# Sequence variants of a nanobody against a Bacillota nucleotide pyrophosphohydrolase

The target is a nucleotide pyrophosphohydrolase from Bacillota.

Target sequence: MNKQKQMKEVLDGLYMYLERLIPGIKKTAELYQGGNEGKANENMIDIIDGINWIIEGITATSEIQKEKIDITDMNEYFDEMVQAFENSDYVLLSDLLEYEIVPVLEKWEEKIAVSIGV

Starting nanobody, numbered sequentially along the chain: EVQLVESGGGLVQAGGSLRLSCAASGFTVSSNTMGWYRQAPGKQRVVVASILSSGITLYPDSVKGRFTISRDNAKNTVYLQMNSLKPEDTAVYYCAKIQFSGAERFYHWGQGTQVTVSS

Here is the predicted structure of the unmutated complex.
């Protein structure tokens, strides 16, 4: 399998995963807002790992991206998210998810859609 | 072939400590997200520790401050140090490798090791 075909498959996978991750993050923010922190915390470990995987996939596919994705948009928010989770600051965490993380992921999803022609 | 072999489980009194080991083969632990999960009878398998390839470690509140995940890259082994154990920590503990394939997140599981905490 040549590199460009592999990169296209990664972008396809990232798009499909973002379609599921973004609603999952919104639901997790709602869980925090409703006081269901136990389930939200379990989701967060998966969310952090998933965002990290997306960053890696975006970096690995930069050569074929029609609209370049700048992962530095996420760097500060990712660090703040991890710190808020470690400190059990669920008010801050819910706000970061809803108002900072989700909008960046939505922008990334849109750019990926352009690159894969959807 | 991905293989994960857990060891170090057993019976321990409340307040005690155990160290679980997960010997991995078929992949490099430092290049992957690894985790420890547990499953009590009649309950869902839930995460208790995760270590990202970057070395970031994550824990749910129920074990934060008591459990520590670590890895020894030279031995290709992941550990879970469990301190201040409580009866509610009783479960089968599984080592996991997290893999993304297309749009899906998949787990490779070990066979599990029983941890029983008596009061």
């Amino acid at each position: 399998m040549n590199k460009q075909k592999q990169m296209k498959e990664v972008l396809d996978g990232l798009y499909m995963y973002l379609e599921r991750l973004i609603p999952g993050i919104k639901k997790t923010a709602e869980l925090y807002q409703g006081g269901n922190e136990g389930k939200a915390n379990e989701n967060m470990i998966d969310i952090i790992d998933g965002i990290n995987w997306i960053i890696e996939g975006i970096t690995a596919t930069s050569e074929i991206q029609k609209e370049k994705i700048d992962i530095t948009d996420m760097n500060e928010y990712f660090d703040e998210m991890v710190q808020a989770f470690e400190n059990s600051d669920y008010v801050l965490l819910s706000d970061l998810l809803e108002y900072e993380i989700v909008p960046v992921l939505e922008k990334w999803e849109e750019k990926i859609a352009v690159s894969i022609g959807v | 072939e991905v293989q994960l072999v857990e060891s170090g489980g057993g019976l321990v009194q409340a307040g005690g400590s155990l160290r679980l080991s997960c010997a991995a083969s078929g992949f490099t632990v430092s290049s992957n997200t690894m985790g420890w999960y547990r499953q009590a009878p009649g309950k869902q398998r839930v995460v208790v520790a995760s270590i990202l390839s970057s070395g970031i470690t994550l824990y749910p509140d129920s074990v934060k401050g008591r459990f520590t995940i670590s890895r020894d890259n030279a031995k290709n082994t992941v550990y879970l140090q469990m301190n201040s154990l409580k009866p509610e920590d009783t479960a089968v503990y599984y080592c996991a490798k997290i893999q993304f394939s297309g749009a899906e997140r998949f787990y490779h599981w070990g066979q599990g090791t029983q941890v029983t905490v008596s009061s």

All structures and binding outcomes described here are computed rather than measured.

(1) With Ile56Val + Leu58Ile in place, the binder is predicted to underperform the starting design, which remains the running best. Binder Leu58, in CDR2, rests against a hydrophobic patch formed by target Ile45, Ile48 and Phe85, while binder Ile56 only grazes target Phe78 and Val82. The candidate yields no reliable bound structure. Moving the branch point of residue 58 may spoil its fit, but the two mutations cannot be separated.

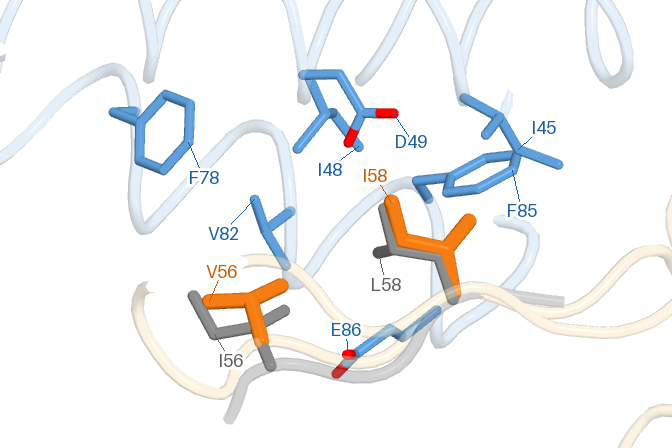
Leu58Ile and Ile56Val near target Ile45, Ile48, Phe78, Val82 and Phe85, with old side chains in gray, new ones in orange and target residues in blue. Each close-up shows one of several predicted models, with close polar atoms joined by dashes; the text follows the consensus of the predictions, so the two can differ.

(2) Thr57Asn + Tyr59Trp greatly weakens predicted binding. Both original CDR2 residues make only glancing contact, Thr57 with target Glu86 and Tyr59 with target Ile45, Phe85 and Glu86. The candidate cannot be placed on the target with confidence, and such light contacts do not explain so large a loss.

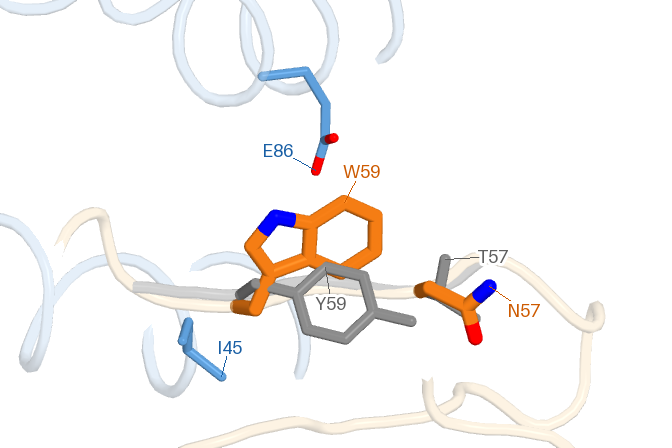
Tyr59Trp and Thr57Asn, superimposed on the earlier design's pose, beside target Ile45 and Glu86.

(3) The computed verdict on Ile98Thr + Gly102Ala is sharply reduced binding. In the binder's CDR3, Ile98 brushes target Asp49, and Gly102 brushes target Gly13 and Trp53. The new contacts are uncertain. An added methyl group at position 102 could crowd the target or restrict the loop, although the polar threonine could equally be responsible.

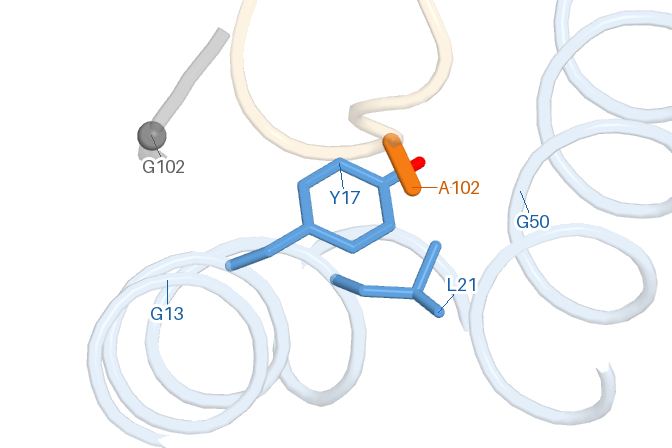
Gly102Ala, overlaid on the earlier design's pose, with target Gly13, Tyr17, Leu21 and Gly50.

(4) With Leu58Lys + Ala103Leu in place, the binder is predicted to fall far below the running best. Binder Ala103 lies against target Met16, and its backbone hydrogen-bonds to target Arg20. No dependable pose emerges for the candidate. Leucine may be too large for that site, and lysine would bring a charge to the hydrophobic patch that binder Leu58 covers, so either mutation is a plausible cause.

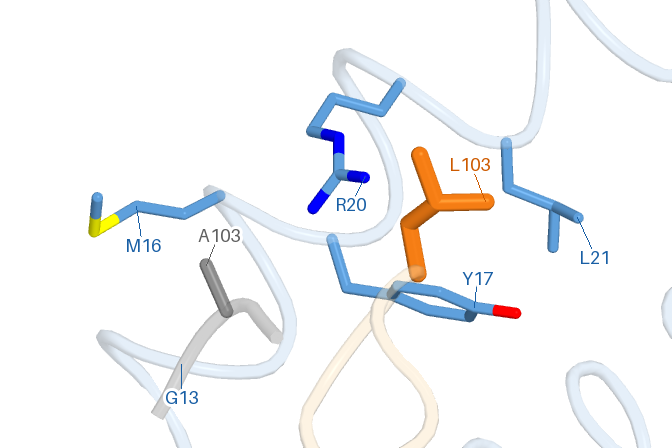
Ala103Leu, placed on the earlier design's pose, among target Gly13, Met16, Tyr17, Arg20 and Leu21.

(5) Arg105Tyr severely weakens modelled binding. Arg105, in the binder's CDR3, lies against target Asp46 and Asp49 and forms salt bridges with both. With tyrosine, the binding mode becomes uncertain. A neutral ring cannot pair with these carboxylates as a guanidinium group does, which suggests that this acidic stretch of helix favors a positive partner.

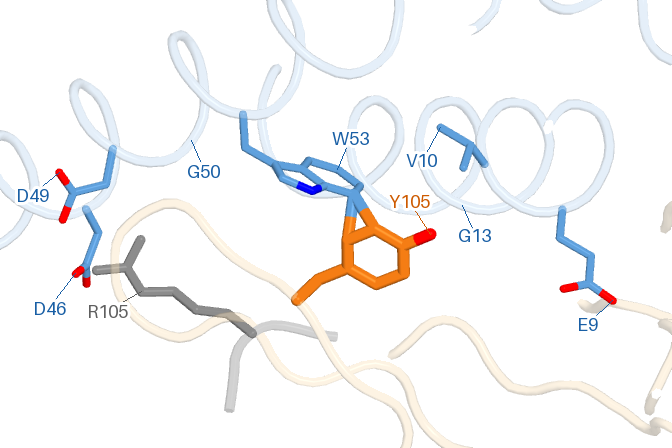
Arg105Tyr with nearby target residues, including Asp46, Asp49, Gly50 and Trp53.

(6) The verdict on Leu52Phe is a large reduction in predicted binding. Binder Leu52, in CDR2, packs against target Asp49, whereas the phenylalanine candidate has no well-defined pose. Since both side chains are hydrophobic, the likely difficulty is the size or shape of the rigid ring.

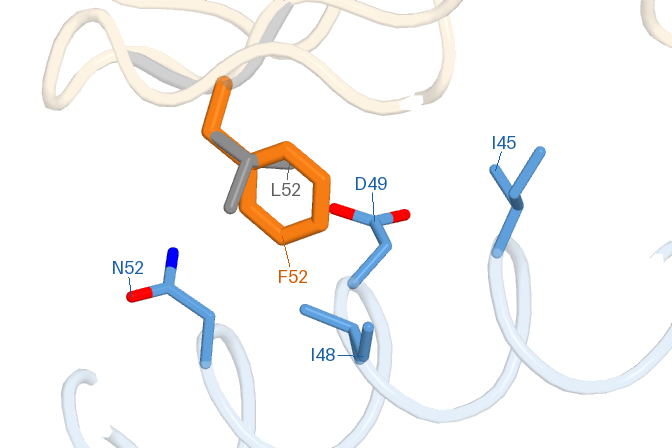
Leu52Phe, superimposed on the earlier design's pose, near target Ile45, Ile48, Asp49 and Asn52.

(7) With Thr33Gln in place, the binder is expected to underperform the running best by a wide margin. Thr33, in the binder's CDR1, both touches target Asp49 and hydrogen-bonds to it. Glutamine can also donate a hydrogen bond, but its longer side chain may overshoot a partner so close. No trustworthy structure of the complex is available to check this.

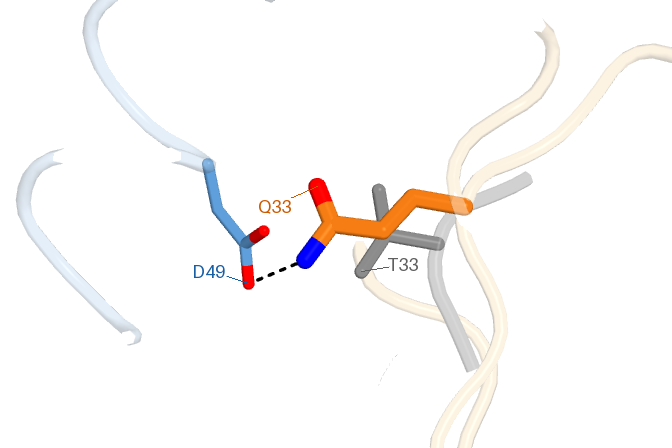
Thr33Gln beside target Asp49.

(8) Ser54Asn greatly improves predicted binding. Binder Ser54, in CDR2, has no consistent contact with the target, whereas Asn54 hydrogen-bonds to target Asn52. The longer amide side chain appears to span a gap that the serine hydroxyl cannot. In CDR3, binder Phe100 also gains packing against target Gly50, suggesting that the interface settles a little differently. This candidate becomes the running best.

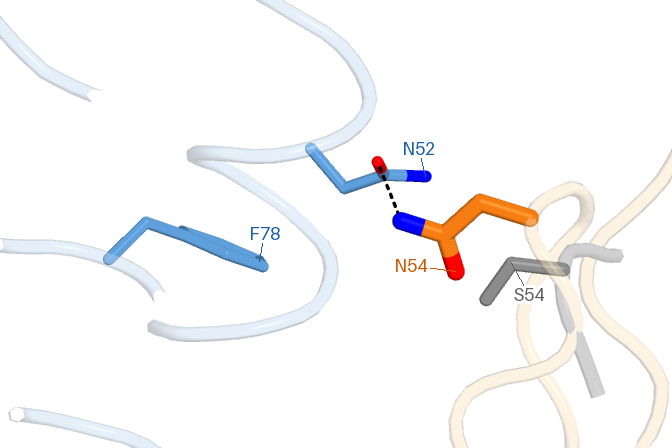
Ser54Asn beside target Asn52 and Phe78.

(9) The modelled verdict on Ser53Thr + Arg105Gly is much reduced binding. In the new running best, binder Ser53 hydrogen-bonds to target Glu56, and binder Arg105 retains its salt bridges to target Asp46 and Asp49. The candidate's placement is unresolved, but glycine cannot form those bridges. That loss would be consistent with candidate 5, though threonine's extra methyl group may contribute.

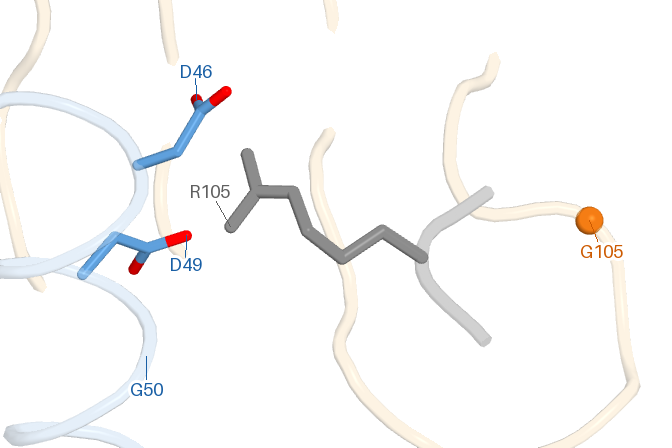
Arg105Gly, overlaid on the earlier design's pose, with target Asp46, Asp49 and Gly50.

(10) With Asn54Ser + Ile98Gly in place, the binder is predicted to trail far behind the running best. The first mutation removes the amide that bonds to target Asn52, and the second removes a side chain that skims target Asp49. No reliable complex results. Candidate 8 suggests that the return to serine is costly in itself, so the effect of the glycine remains unknown.

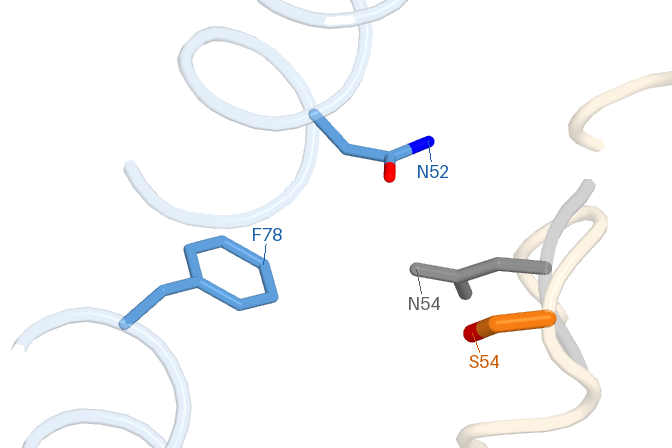
Asn54Ser near target Asn52 and Phe78.

(11) Leu52His strongly weakens computed binding. Binder Leu52 now lies against both Asp49 and Asn52 of the target. Histidine might seem suited to these polar neighbors, yet it leaves the pose undetermined. Together with candidate 6, this suggests that the site accommodates a branched aliphatic chain better than a flat ring, whether polar or not.

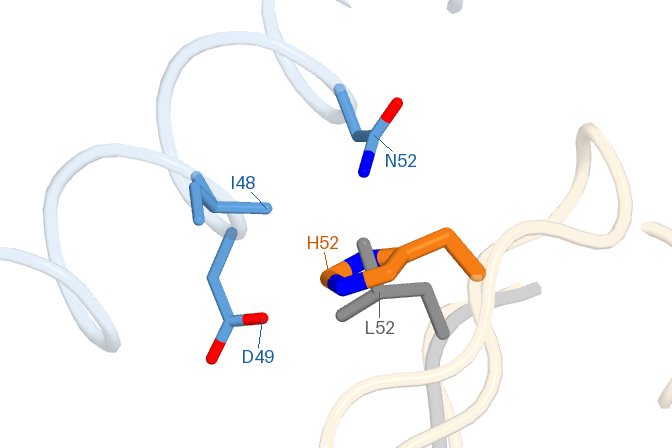
Leu52His with target Ile48, Asp49 and Asn52.

(12) The verdict on Asn54Asp + Thr57Ser is a steep fall in predicted binding. Binder Asn54 bonds to target Asn52, while binder Thr57 only grazes target Glu86, and the contacts of their replacements cannot be assigned. Aspartate keeps the shape of asparagine but loses its hydrogen-bond donor and brings negative charge toward an already acidic surface. This could explain the result, although the serine is not ruled out.

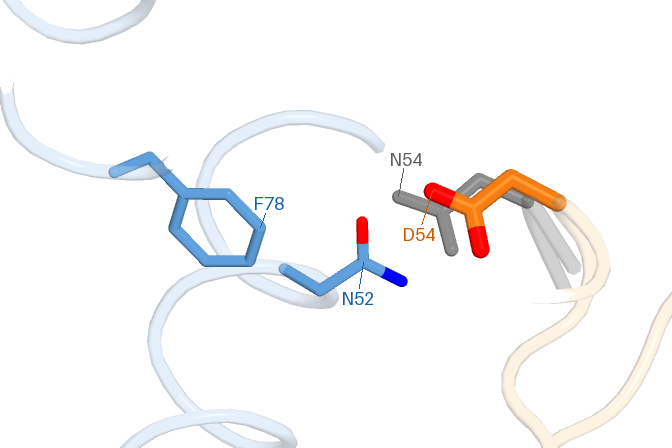
Asn54Asp, placed on the earlier design's pose, beside target Asn52 and Phe78.

(13) With Ser101Glu + Ala103Gly in place, the binder is predicted to outperform the running best. Binder residue 101 makes no lasting target contact as either serine or glutamate. At position 103, glycine gives up alanine's packing against target Met16 but keeps the backbone hydrogen bond to target Arg20. The contacts therefore do not explain the gain, which might reflect a more relaxed CDR3 backbone or a longer-range effect of the charge. Both mutations are carried forward, alongside Asn54.

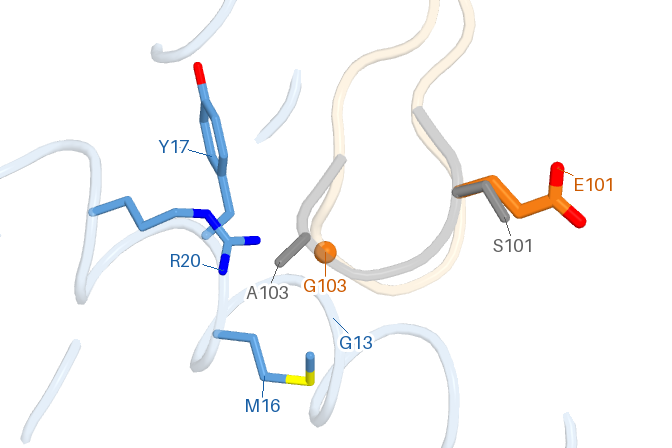
Ala103Gly and Ser101Glu with target Gly13, Met16, Tyr17 and Arg20.

(14) Gly103His greatly weakens predicted binding. Histidine preserves the backbone bond to target Arg20 and adds packing against target Gly13, Met16 and Tyr17, so more contact does not necessarily make a better design. The ring may strain the loop or bury polar atoms without partners. A preference for a small residue here would also fit candidates 4 and 13.

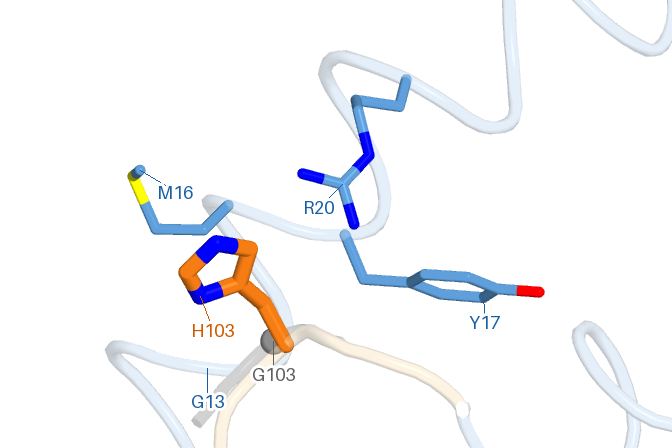
Gly103His among target Gly13, Met16, Tyr17 and Arg20.

(15) The computed verdict on Ser53Arg + Leu58Ile is heavily reduced binding. Arginine replaces the small hydroxyl side chain that bonds to target Glu56, and isoleucine reshapes the residue covering target Ile45, Ile48 and Phe85. No convincing pose is found. Arginine may be too long despite its complementary charge, but Leu58Ile also appears in the poorer candidate 1, so neither can be singled out.

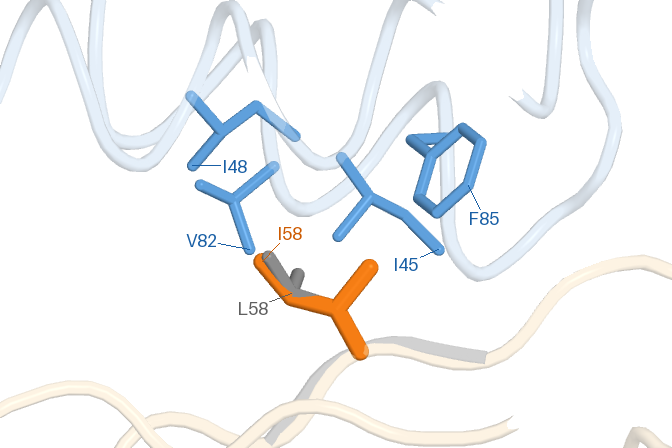
Leu58Ile, superimposed on the earlier design's pose, near target Ile45, Ile48, Val82 and Phe85.

(16) With Phe106Ile in place, the binder roughly matches the running best in predicted binding. Neither side chain at this CDR3 position engages the target consistently, which probably explains why one hydrophobic residue can stand in for the other. The mutation is not retained.

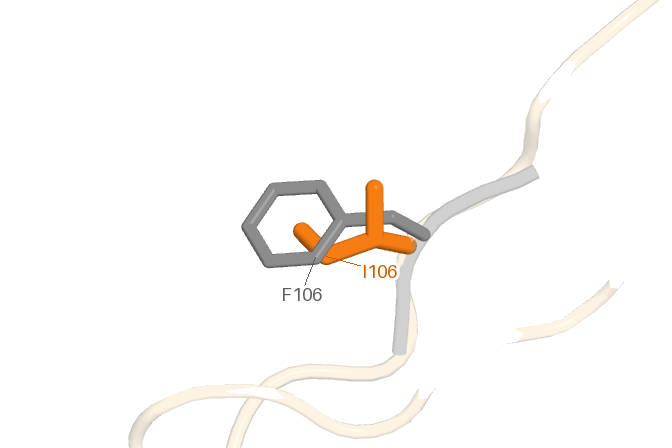
Phe106Ile, with no target residue close enough to be drawn.

(17) Tyr107Pro has essentially no effect on modelled binding. Binder Tyr107, in CDR3, makes marginal contact with target Asp46. Proline loses it, while binder Arg105 gains packing against target Asp49. These changes may offset each other or simply matter little, and the running best keeps its tyrosine.

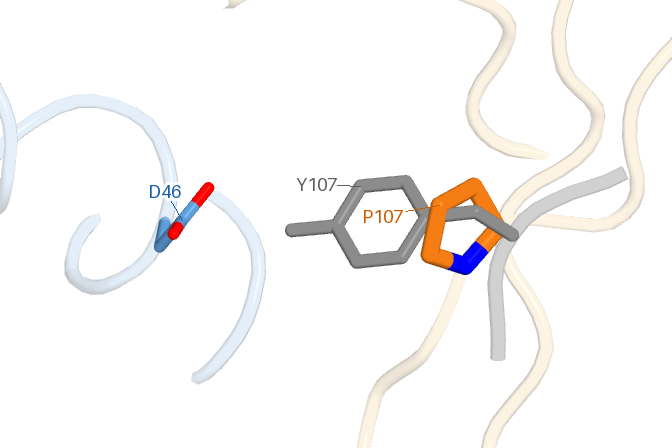
Tyr107Pro near target Asp46.

(18) The verdict on Leu58Phe is far weaker predicted binding. The binder adopts a different pose, in which Phe58 lies against target Ile55 instead of the target patch of Ile45, Ile48 and Phe85. The ring probably does not fit where leucine does. As the only isolated mutation at this position, it gives the clearest sign that hydrophobicity alone is insufficient here.

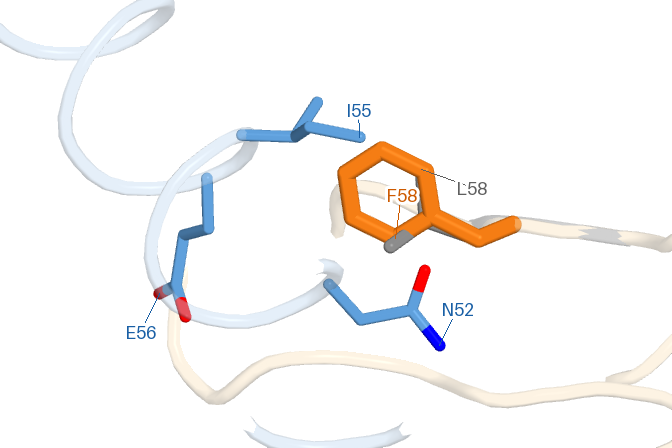
Leu58Phe, with the old binder laid onto the new pose, beside target Asn52, Ile55 and Glu56.

The best design overall is candidate 13, which differs from the start by Ser54Asn + Ser101Glu + Ala103Gly. It is predicted to bind far better than the starting design, and its interface is modelled with confidence.

Final sequence: EVQLVESGGGLVQAGGSLRLSCAASGFTVSSNTMGWYRQAPGKQRVVVASILSNGITLYPDSVKGRFTISRDNAKNTVYLQMNSLKPEDTAVYYCAKIQFEGGERFYHWGQGTQVTVSS

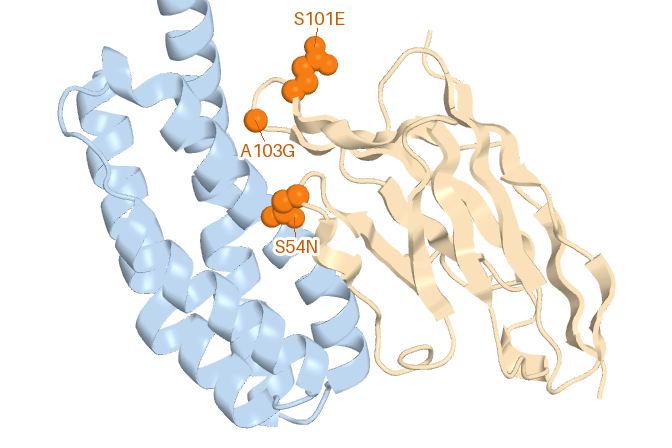
The whole final complex, with the target in pale blue, the binder in pale orange and the side chains that differ from the start as orange spheres.

The predictions favor a binder that meets the target's acidic, helical surface with closely fitted partners. Binder position 105 is best served by arginine, bridging target Asp46 and Asp49, and position 33 by a short hydrogen-bond donor such as threonine. In CDR2, asparagine at 54 reaches target Asn52 and is the only improvement traced to a single mutation, while serine at 53 bonds to target Glu56. Leucine is favored both at binder position 52, against target Asp49 and Asn52, and at position 58, over target Ile45, Ile48 and Phe85. A small residue appears to suit binder position 103, whose backbone bonds to target Arg20.

Other contacts complete the final interface, although no candidate tests them individually. Binder Phe100 lies against target Tyr17 and Trp53, binder Ile56 against target Phe78, and framework Val47 against target Ile45. Framework Asp61 hydrogen-bonds to target Asn41, Ser88 and Tyr90, and framework Lys64 to the backbone of target Phe85.

Binder positions 106 and 107 tolerate the replacements tried. The predictions disfavor rings at binder positions 52, 58 and 103, the longer glutamine at 33, and loss of the positive charge at 105. Less certainly, since the evidence comes from paired mutations, they also argue against a negative charge at 54 and against lysine or isoleucine at 58.